Q: How does a small protein grip a surface where greasy and aromatic side chains lie among acids and bases? The target is ribosomal protein S8 from Taphrinomycotina, and the binder is a 66-residue minibinder.

Target: MPSVHYLCSHLQNASRAYLAQTSVPATKLNLDICLGLYAHGLLGSVRRGSYWGPDTVYTPVTCDNISTRRIWVDLKYQMMVPVLKKMRAVSKPGRRQWMSAVHLARLTRQSVHFIPPLELGECLFIRTQKGVMEVREAIGLHLGGELLCRVS

Starting binder: DAERRRAFEAVMESGISLPPVPDDPRRRRLLVEALERVGRELARGPPPPEEVRREKQAELERIAAQ

In silico complex, binder last:
């Protein structure tokens, strides 16, 4: 299951619906991206929980309960406008898009491999050998990686 | 950045809520740095006692507040 596509669609739809909070499946990739969004100010909070809501008592994720575990996020709005306006997956399940640090640096200015340049204020999250990070951080560390999603 | 994720996870696993991220970039950076510090500290030891948890929660909330 391409969880990045689901994550992007779900968060964008929830923001357009002006929900205060929503949840996604508790996968490692989803958590990594949500924490990245949080660090960049695109989400208000990130918490673990169940289908019914965020945890009030710490409950670890196990093989027995993983299918019921969720990541709950608070959505942000400024002047009645969603902070998280657009979120799109870049990689498709059968077609991963990998770029070197040099290509990522070029992507901030021009199209690379049919991927449009980054817009002003747009974040691009990538999976690198050192983990999931925003593209500008990866460029500074001279890391390439798999493109995951664009967020504006 | 992998270490940032692990630190944030350690904070969450200790029962400490991640405070709302401030809009100001300087305060956001300070909060992220504080979360990383606290998370690394919590990841090294046993689950913190309630008193320590409340103290860390209050510290993080103060940093996040405007």
């Amino acid at each position: 299951m391409p969880s990045v596509h689901y994550l992007c669609s779900h968060l964008q739809n929830a923001s357009r619906a002006y929900l205060a909070q929503t949840s996604v499946p508790a996968t490692k990739l989803n958590l990594d991206i949500c924490l990245g969004l949080y660090a960049h100010g695109l989400l208000g909070s990130v918490r673990r929980g169940s289908y019914w809501g965020p945890d009030t008592v710490y409950t670890p994720v196990t093989c027995d309960n993983i299918s019921t575990r969720r990541i709950w996020v608070d959505l942000k709005y400024q002047m009645m406008v969603p902070v998280l306006k657009k979120m799109r997956a870049v990689s498709k399940p059968g077609r991963r898009q990998w770029m070197s640090a040099v290509h990522l640096a070029r992507l901030t200015r021009q199209s690379v491999h049919f991927i449009p340049p980054l817009e002003l204020g747009e974040c691009l999250f990538i999976r690198t050998q050192k983990g999931v990070m925003e593209v500008r951080e990866a460029i500074g560390l001279h890391l390439g990686g798999e493109l995951l999603c664009r967020v504006s | 950045d992998a270490e940032r994720r692990r630190a944030f996870e350690a904070v969450m696993e200790s029962g400490i809520s991640l405070p709302p991220v401030p809009d100001d970039p300087r305060r956001r950076r300070l909060l992220v740095e504080a979360l990383e510090r606290v998370g690394r500290e919590l990841a090294r030891g046993p689950p913190p006692p309630e008193e320590v948890r409340r103290e860390k929660q209050a510290e993080l909330e103060r940093i996040a507040a405007q």

A: It has to cover nonpolar patches while accommodating the neighboring charges, across both helices and strands. All the structures and binding effects here are computed predictions, with no laboratory measurement behind them. Each trial alters the binder and is compared with the working design, the best so far.

Q: What does p.Leu18Lys do, in the loop after the first helix?

A: It brings a large predicted loss. Leu18 lies against target Tyr38 and makes a backbone hydrogen bond to target Ser45, whereas the lysine variant cannot be placed reliably. A charge probably suits this aromatic neighborhood poorly.

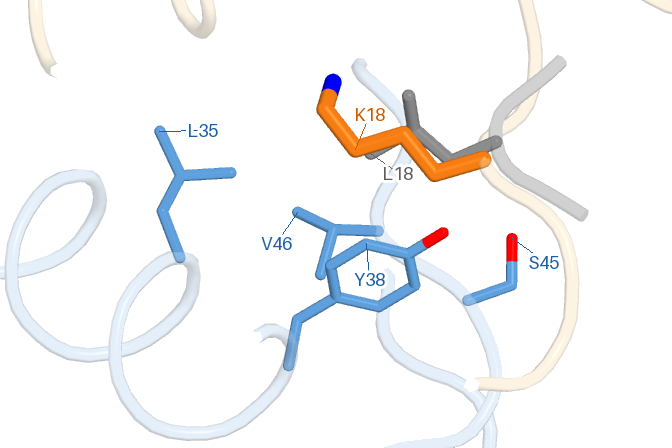
p.Leu18Lys near target Leu35, Tyr38, Ser45 and Val46, with the old side chain gray, the new one orange and target residues blue. The close-ups each come from a single predicted structure, whose polar contacts are dashed; the text goes by what most predictions agree on, which may be fewer bonds.

Q: And p.Glu9Tyr, in the first helix?

A: The ranking is essentially unchanged. Both side chains rest against target Leu31, and contacts gained elsewhere may offset those lost. Glu9 stays.

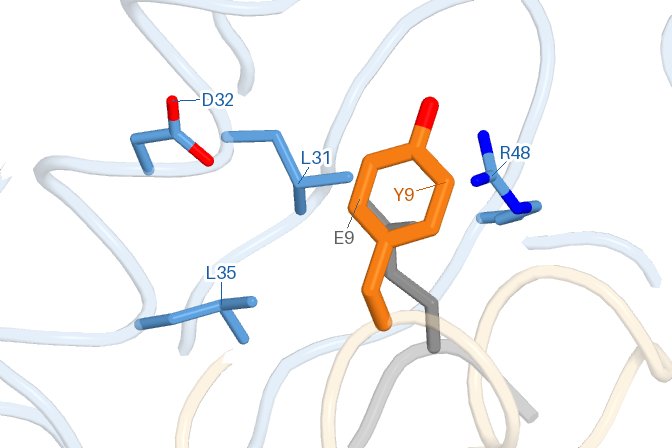
p.Glu9Tyr with target Leu31, Asp32, Leu35 and Arg48.

Q: What about its neighbor, with p.Phe8Leu?

A: No real change is predicted, so Phe8 remains. Leucine meets target Leu35 just as phenylalanine does, suggesting that this contact needs no aromatic ring.

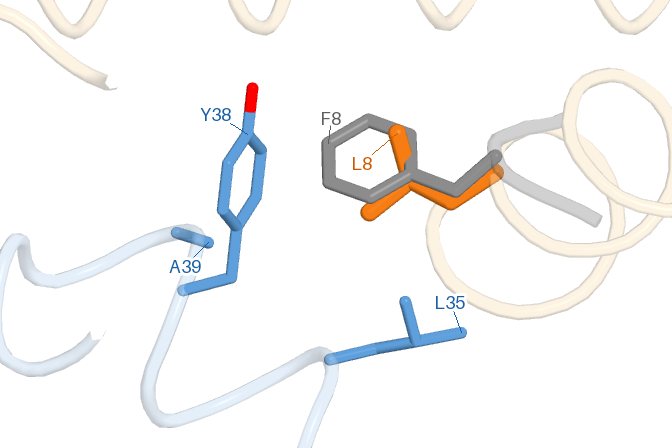
p.Phe8Leu beside target Leu35, Tyr38 and Ala39.

Q: How does p.Ser17Glu fare in the loop?

A: It is predicted to strengthen binding and joins the working design. Neither residue holds a lasting contact with the target, so the benefit may be indirect: binder Glu9 gains a salt bridge to target Lys28, and binder Val21 reaches target Gly44 and Lys76.

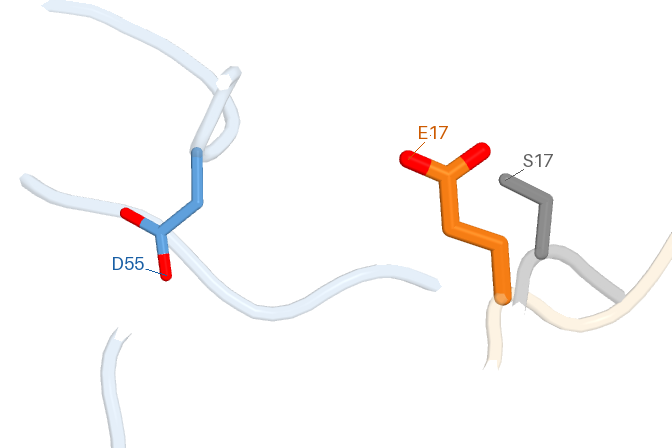
p.Ser17Glu with target Asp55.

Q: What follows from p.Ser14Tyr, in the first helix?

A: This is expected to hurt. Tyrosine only grazes target Tyr58, as serine does, and binder Ala2 loses touch with target Lys130. The larger ring adds no grip, though the contacts hardly explain the loss.

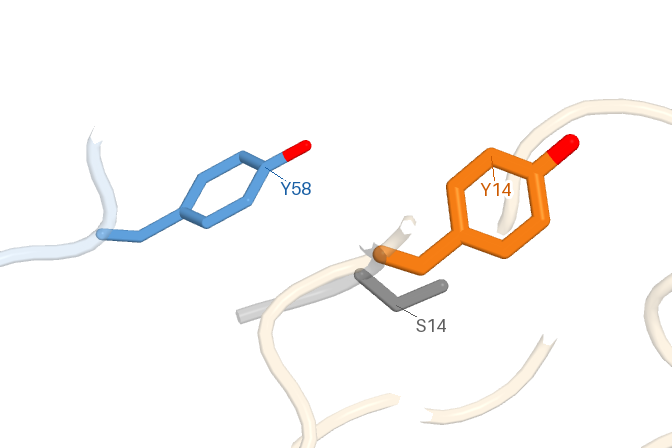
p.Ser14Tyr near target Tyr58.

Q: And p.Asp23Asn, farther along the loop?

A: It ranks about level and is not adopted. A salt bridge to target Lys76 becomes a hydrogen bond, so a neutral polar partner seems sufficient.

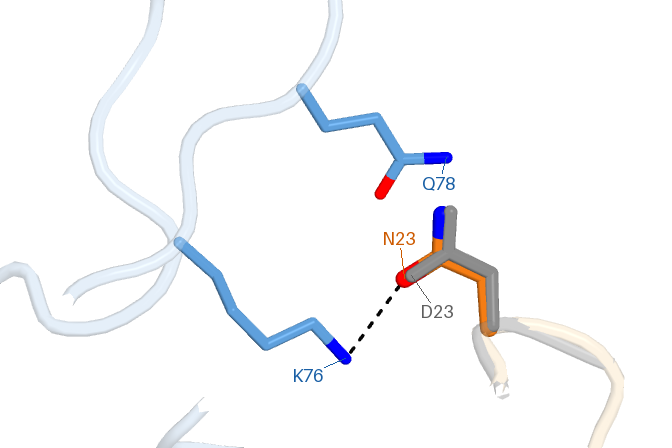
p.Asp23Asn with target Lys76 and Gln78.

Q: What happens with p.Glu13Leu, in the first helix?

A: The variant ranks lower. Glu13 has a backbone hydrogen bond to target Tyr58, while leucine merely brushes target Arg48, and binder Val21 slips off target Lys76. The likely cost is giving up contacts with little in return.

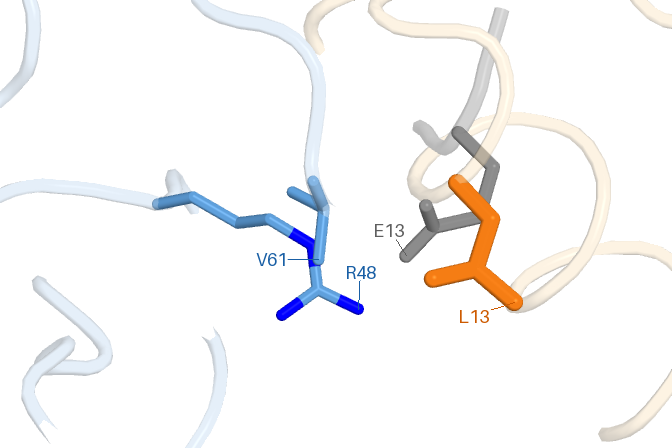
p.Glu13Leu with target Arg48 and Val61.

Q: How about p.Pro22Ile, in the loop?

A: It is expected to be a weaker binder. Proline's faint contact with target Lys76 disappears, as does that of binder Val21. The rigid proline ring may help hold the loop in shape.

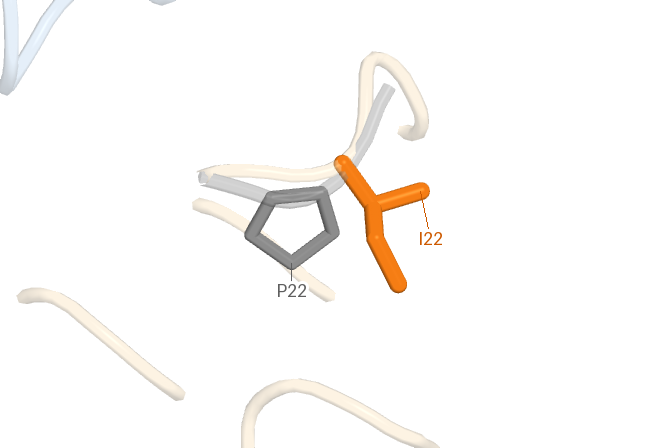
p.Pro22Ile, with no target residue close enough to draw.

Q: What if the first helix takes p.Phe8Met, p.Glu9Arg and p.Met12Phe together?

A: The result is a large predicted gain, and all three enter the working design. Glu9 pairs with target Lys28 but sits near the like-charged Asp32. Arg9 reverses this, forming a salt bridge with Asp32 while lying against Lys28 and Leu31. Phe12 keeps methionine's contacts with target Leu31, Val46 and Arg47 and adds Arg48. Met8 retains target Leu35 but gives up Tyr38 and Ala39. The new charge pairing and the broad ring are plausible contributors, but no single replacement can be credited.

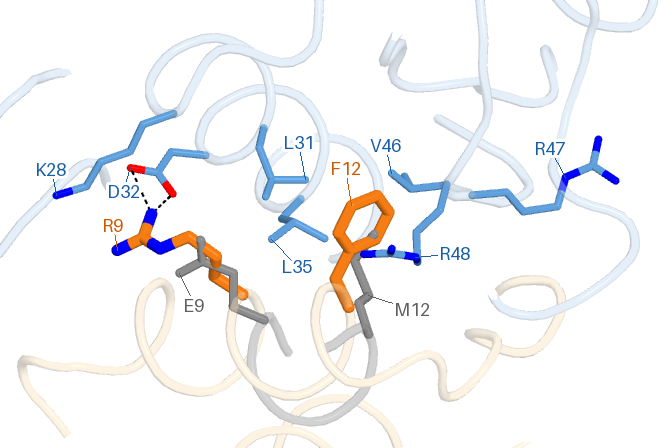
p.Met12Phe and p.Glu9Arg among target Lys28, Leu31, Asp32, Leu35, Val46, Arg47 and Arg48.

Q: What does p.Glu13Leu do in this background?

A: This time the prediction hardly moves, and Glu13 stays. A backbone hydrogen bond, now to target Arg48, is lost, but leucine settles against target Leu31. That nonpolar contact, missing in the earlier trial, may compensate.

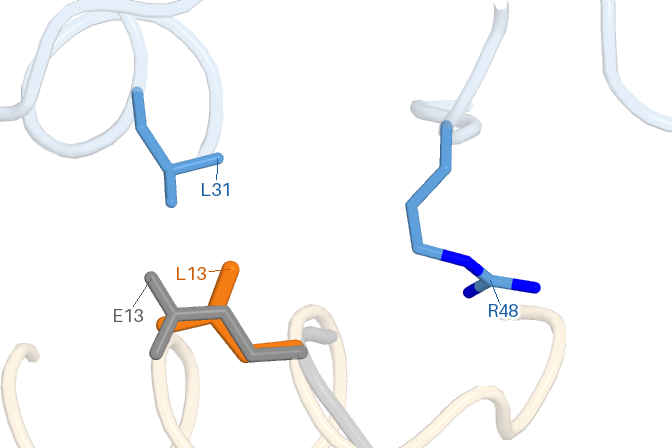
p.Glu13Leu with target Leu31 and Arg48.

Q: And p.Ser14Pro?

A: It is predicted to weaken binding greatly. Where serine skims target Tyr58, proline presses against target Asp55, Thr56 and Val57, while binder Arg9 and Val21 lose contacts. Proline lacks the backbone hydrogen a helix uses and may distort it. Together with the tyrosine result, this suggests a preference for a small, unobtrusive residue.

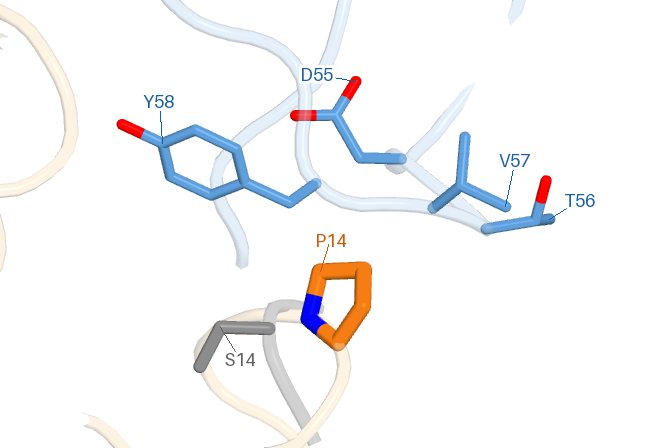
p.Ser14Pro near target Asp55, Thr56, Val57 and Tyr58, with the old binder laid onto the new pose.

Q: What about p.Leu31Ala, in the binder's second helix?

A: That gives a predicted loss. The leucine only just reaches target Tyr38, and alanine falls short. Binder Met8 and Leu35 pick up Tyr38, but binder Val21 loses its hold on target Gly41, Gly44 and Lys76. The leucine may therefore prop up the loop.

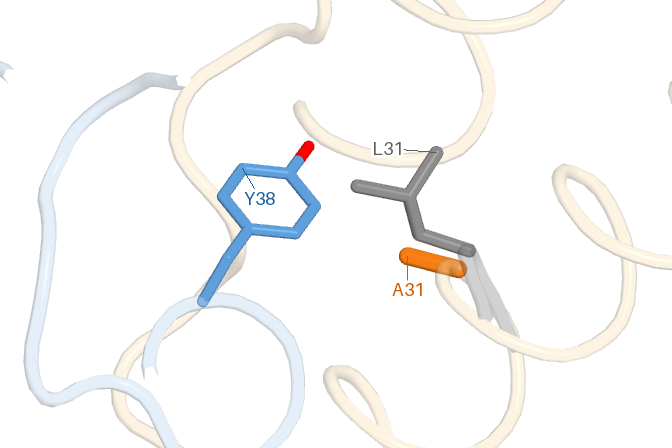
p.Leu31Ala near target Tyr38.

Q: How does the loop respond to p.Val21Asp?

A: The variant ranks far lower. Valine nestles among target Tyr38, Gly41, Gly44 and Lys76, sharing a backbone hydrogen bond with Gly44. With aspartate, no trustworthy arrangement emerges. Taking a carboxylate out of water here probably costs more than the lysine could repay.

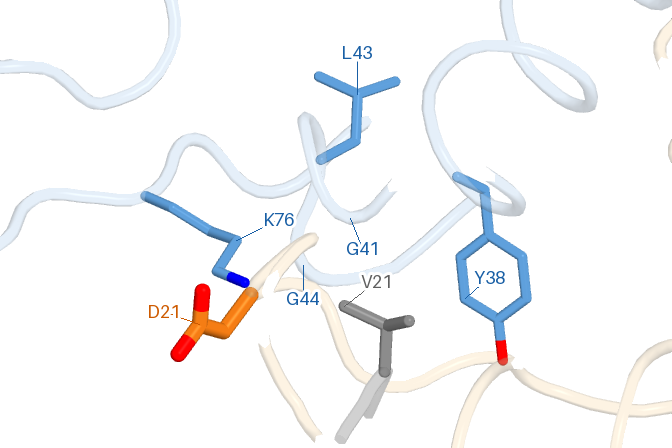
p.Val21Asp laid onto the earlier design's pose, among target Tyr38, Gly41, Leu43, Gly44 and Lys76.

Q: And the charge reversal p.Arg4Glu, early in the first helix?

A: It is expected to help and is carried forward. Arginine's salt bridge with target Glu137 goes, and glutamate only brushes target Ala39. However, binder Met8 moves from target Leu35 to Tyr38 and Ala39, and binder Glu17 gains a hydrogen bond to target Ser45. The helix may be seated better, though the new side chain's own contact explains little.

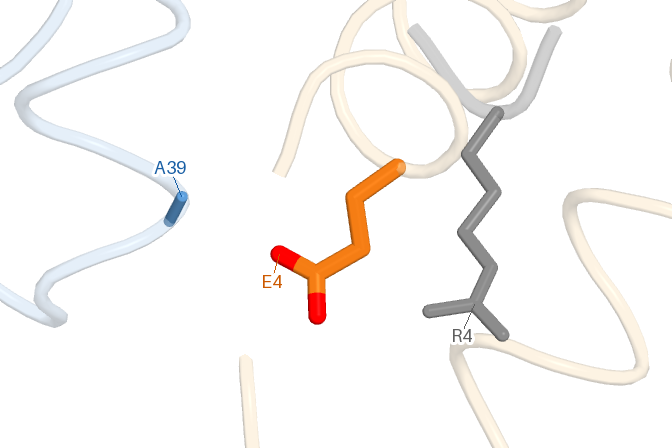
p.Arg4Glu near target Ala39, with the old binder laid onto the new pose.

Q: What comes of p.Arg9Asp?

A: A large predicted loss. Arginine lies along target Leu31 and pairs with Asp32; aspartate does neither and scarcely reaches target Leu35. Binder Phe12 also loses target Ile71. Glutamate and tyrosine rank alike here earlier and both reach Leu31, so length probably matters as well as charge.

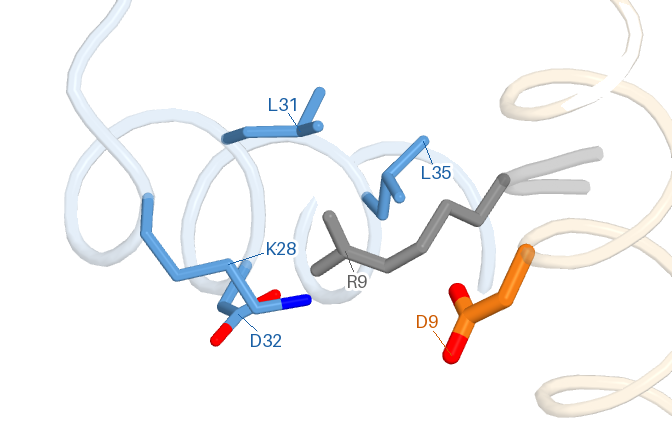
p.Arg9Asp with target Lys28, Leu31, Asp32 and Leu35.

Q: What about p.Pro19Phe, in the loop?

A: It is expected to hurt badly. The backbone hydrogen bond to target Tyr38 survives, but binder Glu17 leaves target Ser45 and binder Phe12 leaves target Ile71. Despite some new contacts elsewhere, the loop may need proline's constraint to align its neighbors.

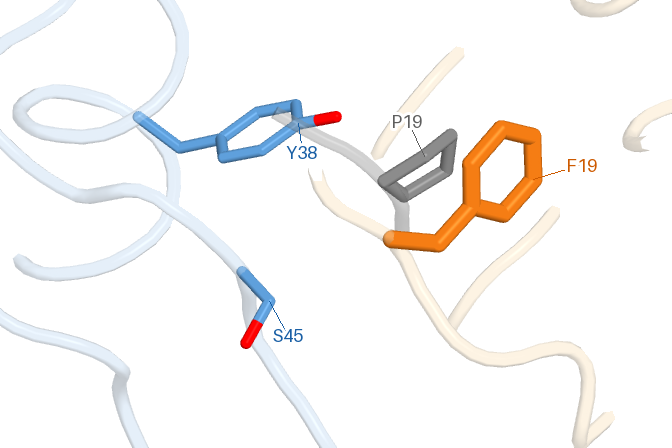
p.Pro19Phe beside target Tyr38 and Ser45.

Q: How do p.Met8Arg, p.Phe12Tyr and p.Val21Asp fare together?

A: They rank far lower, and the complex cannot be modelled with confidence. Each adds polarity at a nonpolar contact: Met8 with target Tyr38 and Ala39, Phe12 with the patch around target Val46, and Val21 with Tyr38. Since p.Val21Asp already gives a large predicted loss alone, the other two cannot be judged.

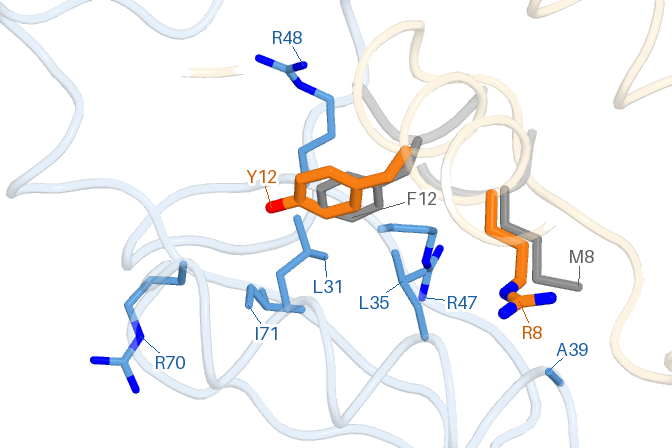
p.Phe12Tyr and p.Met8Arg with target Leu31, Leu35, Ala39, Arg47, Arg48, Arg70 and Ile71.

Q: And p.Asp1Glu, at the binder's tip?

A: This is expected to be a much weaker binder. Aspartate is at the fringe of target Glu137, while the longer glutamate lies against it. The like charges may repel, but the contacts do not account for so large an effect.

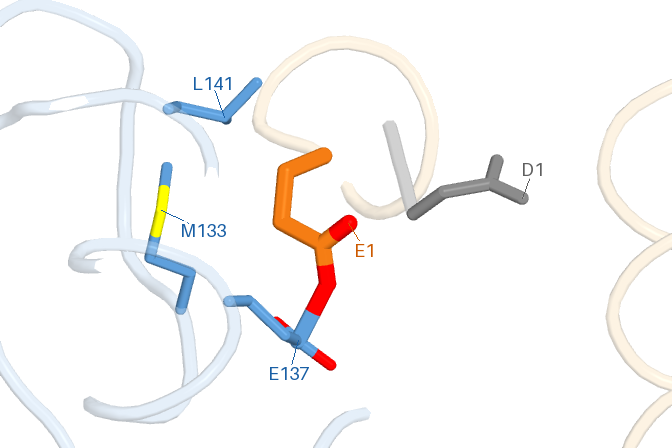
p.Asp1Glu near target Met133, Glu137 and Leu141.

Q: What about p.Met8Glu and p.Arg9Tyr, with p.Arg53Glu in the third helix?

A: Together they are predicted to weaken binding sharply, leaving the binder's placement uncertain. They put an acid where Met8 meets target Tyr38 and Ala39, remove the charge that pairs with target Asp32, and replace the arginine lying against target Tyr58. Any of these could contribute.

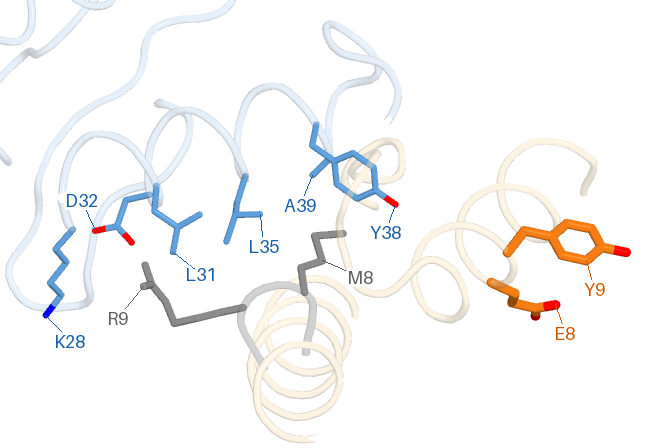
p.Arg9Tyr and p.Met8Glu laid onto the earlier design's pose, with target Lys28, Leu31, Asp32, Leu35, Tyr38 and Ala39.

Q: Which design comes out best overall?

A: The one carrying p.Arg4Glu, p.Phe8Met, p.Glu9Arg, p.Met12Phe and p.Ser17Glu. It ranks far higher than the start, and its interface is predicted with confidence.

Final binder: DAEERRAMRAVFESGIELPPVPDDPRRRRLLVEALERVGRELARGPPPPEEVRREKQAELERIAAQ

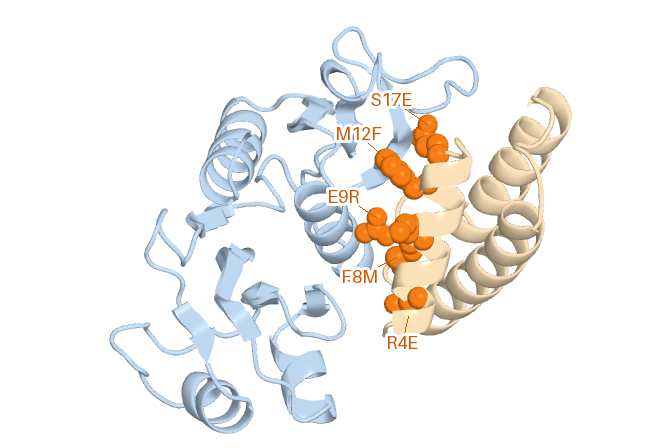
The whole final complex, with the target pale blue, the binder pale orange and side chains that differ from the start as orange spheres.

Q: So what does this target want from a binder?

A: The predictions favor a nonpolar center supplied by the first helix and the following loop. Binder Phe12 spreads a large ring over target Leu31, Val46, Arg47, Arg48 and Ile71. Nonpolar side chains at binder positions 8, 18 and 21 gather around target Tyr38, and the loop adds backbone hydrogen bonds to Tyr38 and Val46.

Around this, the preferred design has a long, positive side chain at position 9, spanning target Leu31 and Asp32. Binder Arg5 pairs with target Glu137, binder Glu13 with target Arg48, and binder Arg53 rests against target Tyr58. Glutamate is favored at positions 4 and 17, perhaps indirectly, and the binder's Pro19, Pro22 and Leu31 appear to support the loop.

The predictions argue against lysine at 18, aspartate at 9 or 21, tyrosine or proline at 14, and glutamate at 1. They also suggest that an individual salt bridge can be dispensable, as at 4 and 23, whereas the loop's nonpolar contacts are worth protecting.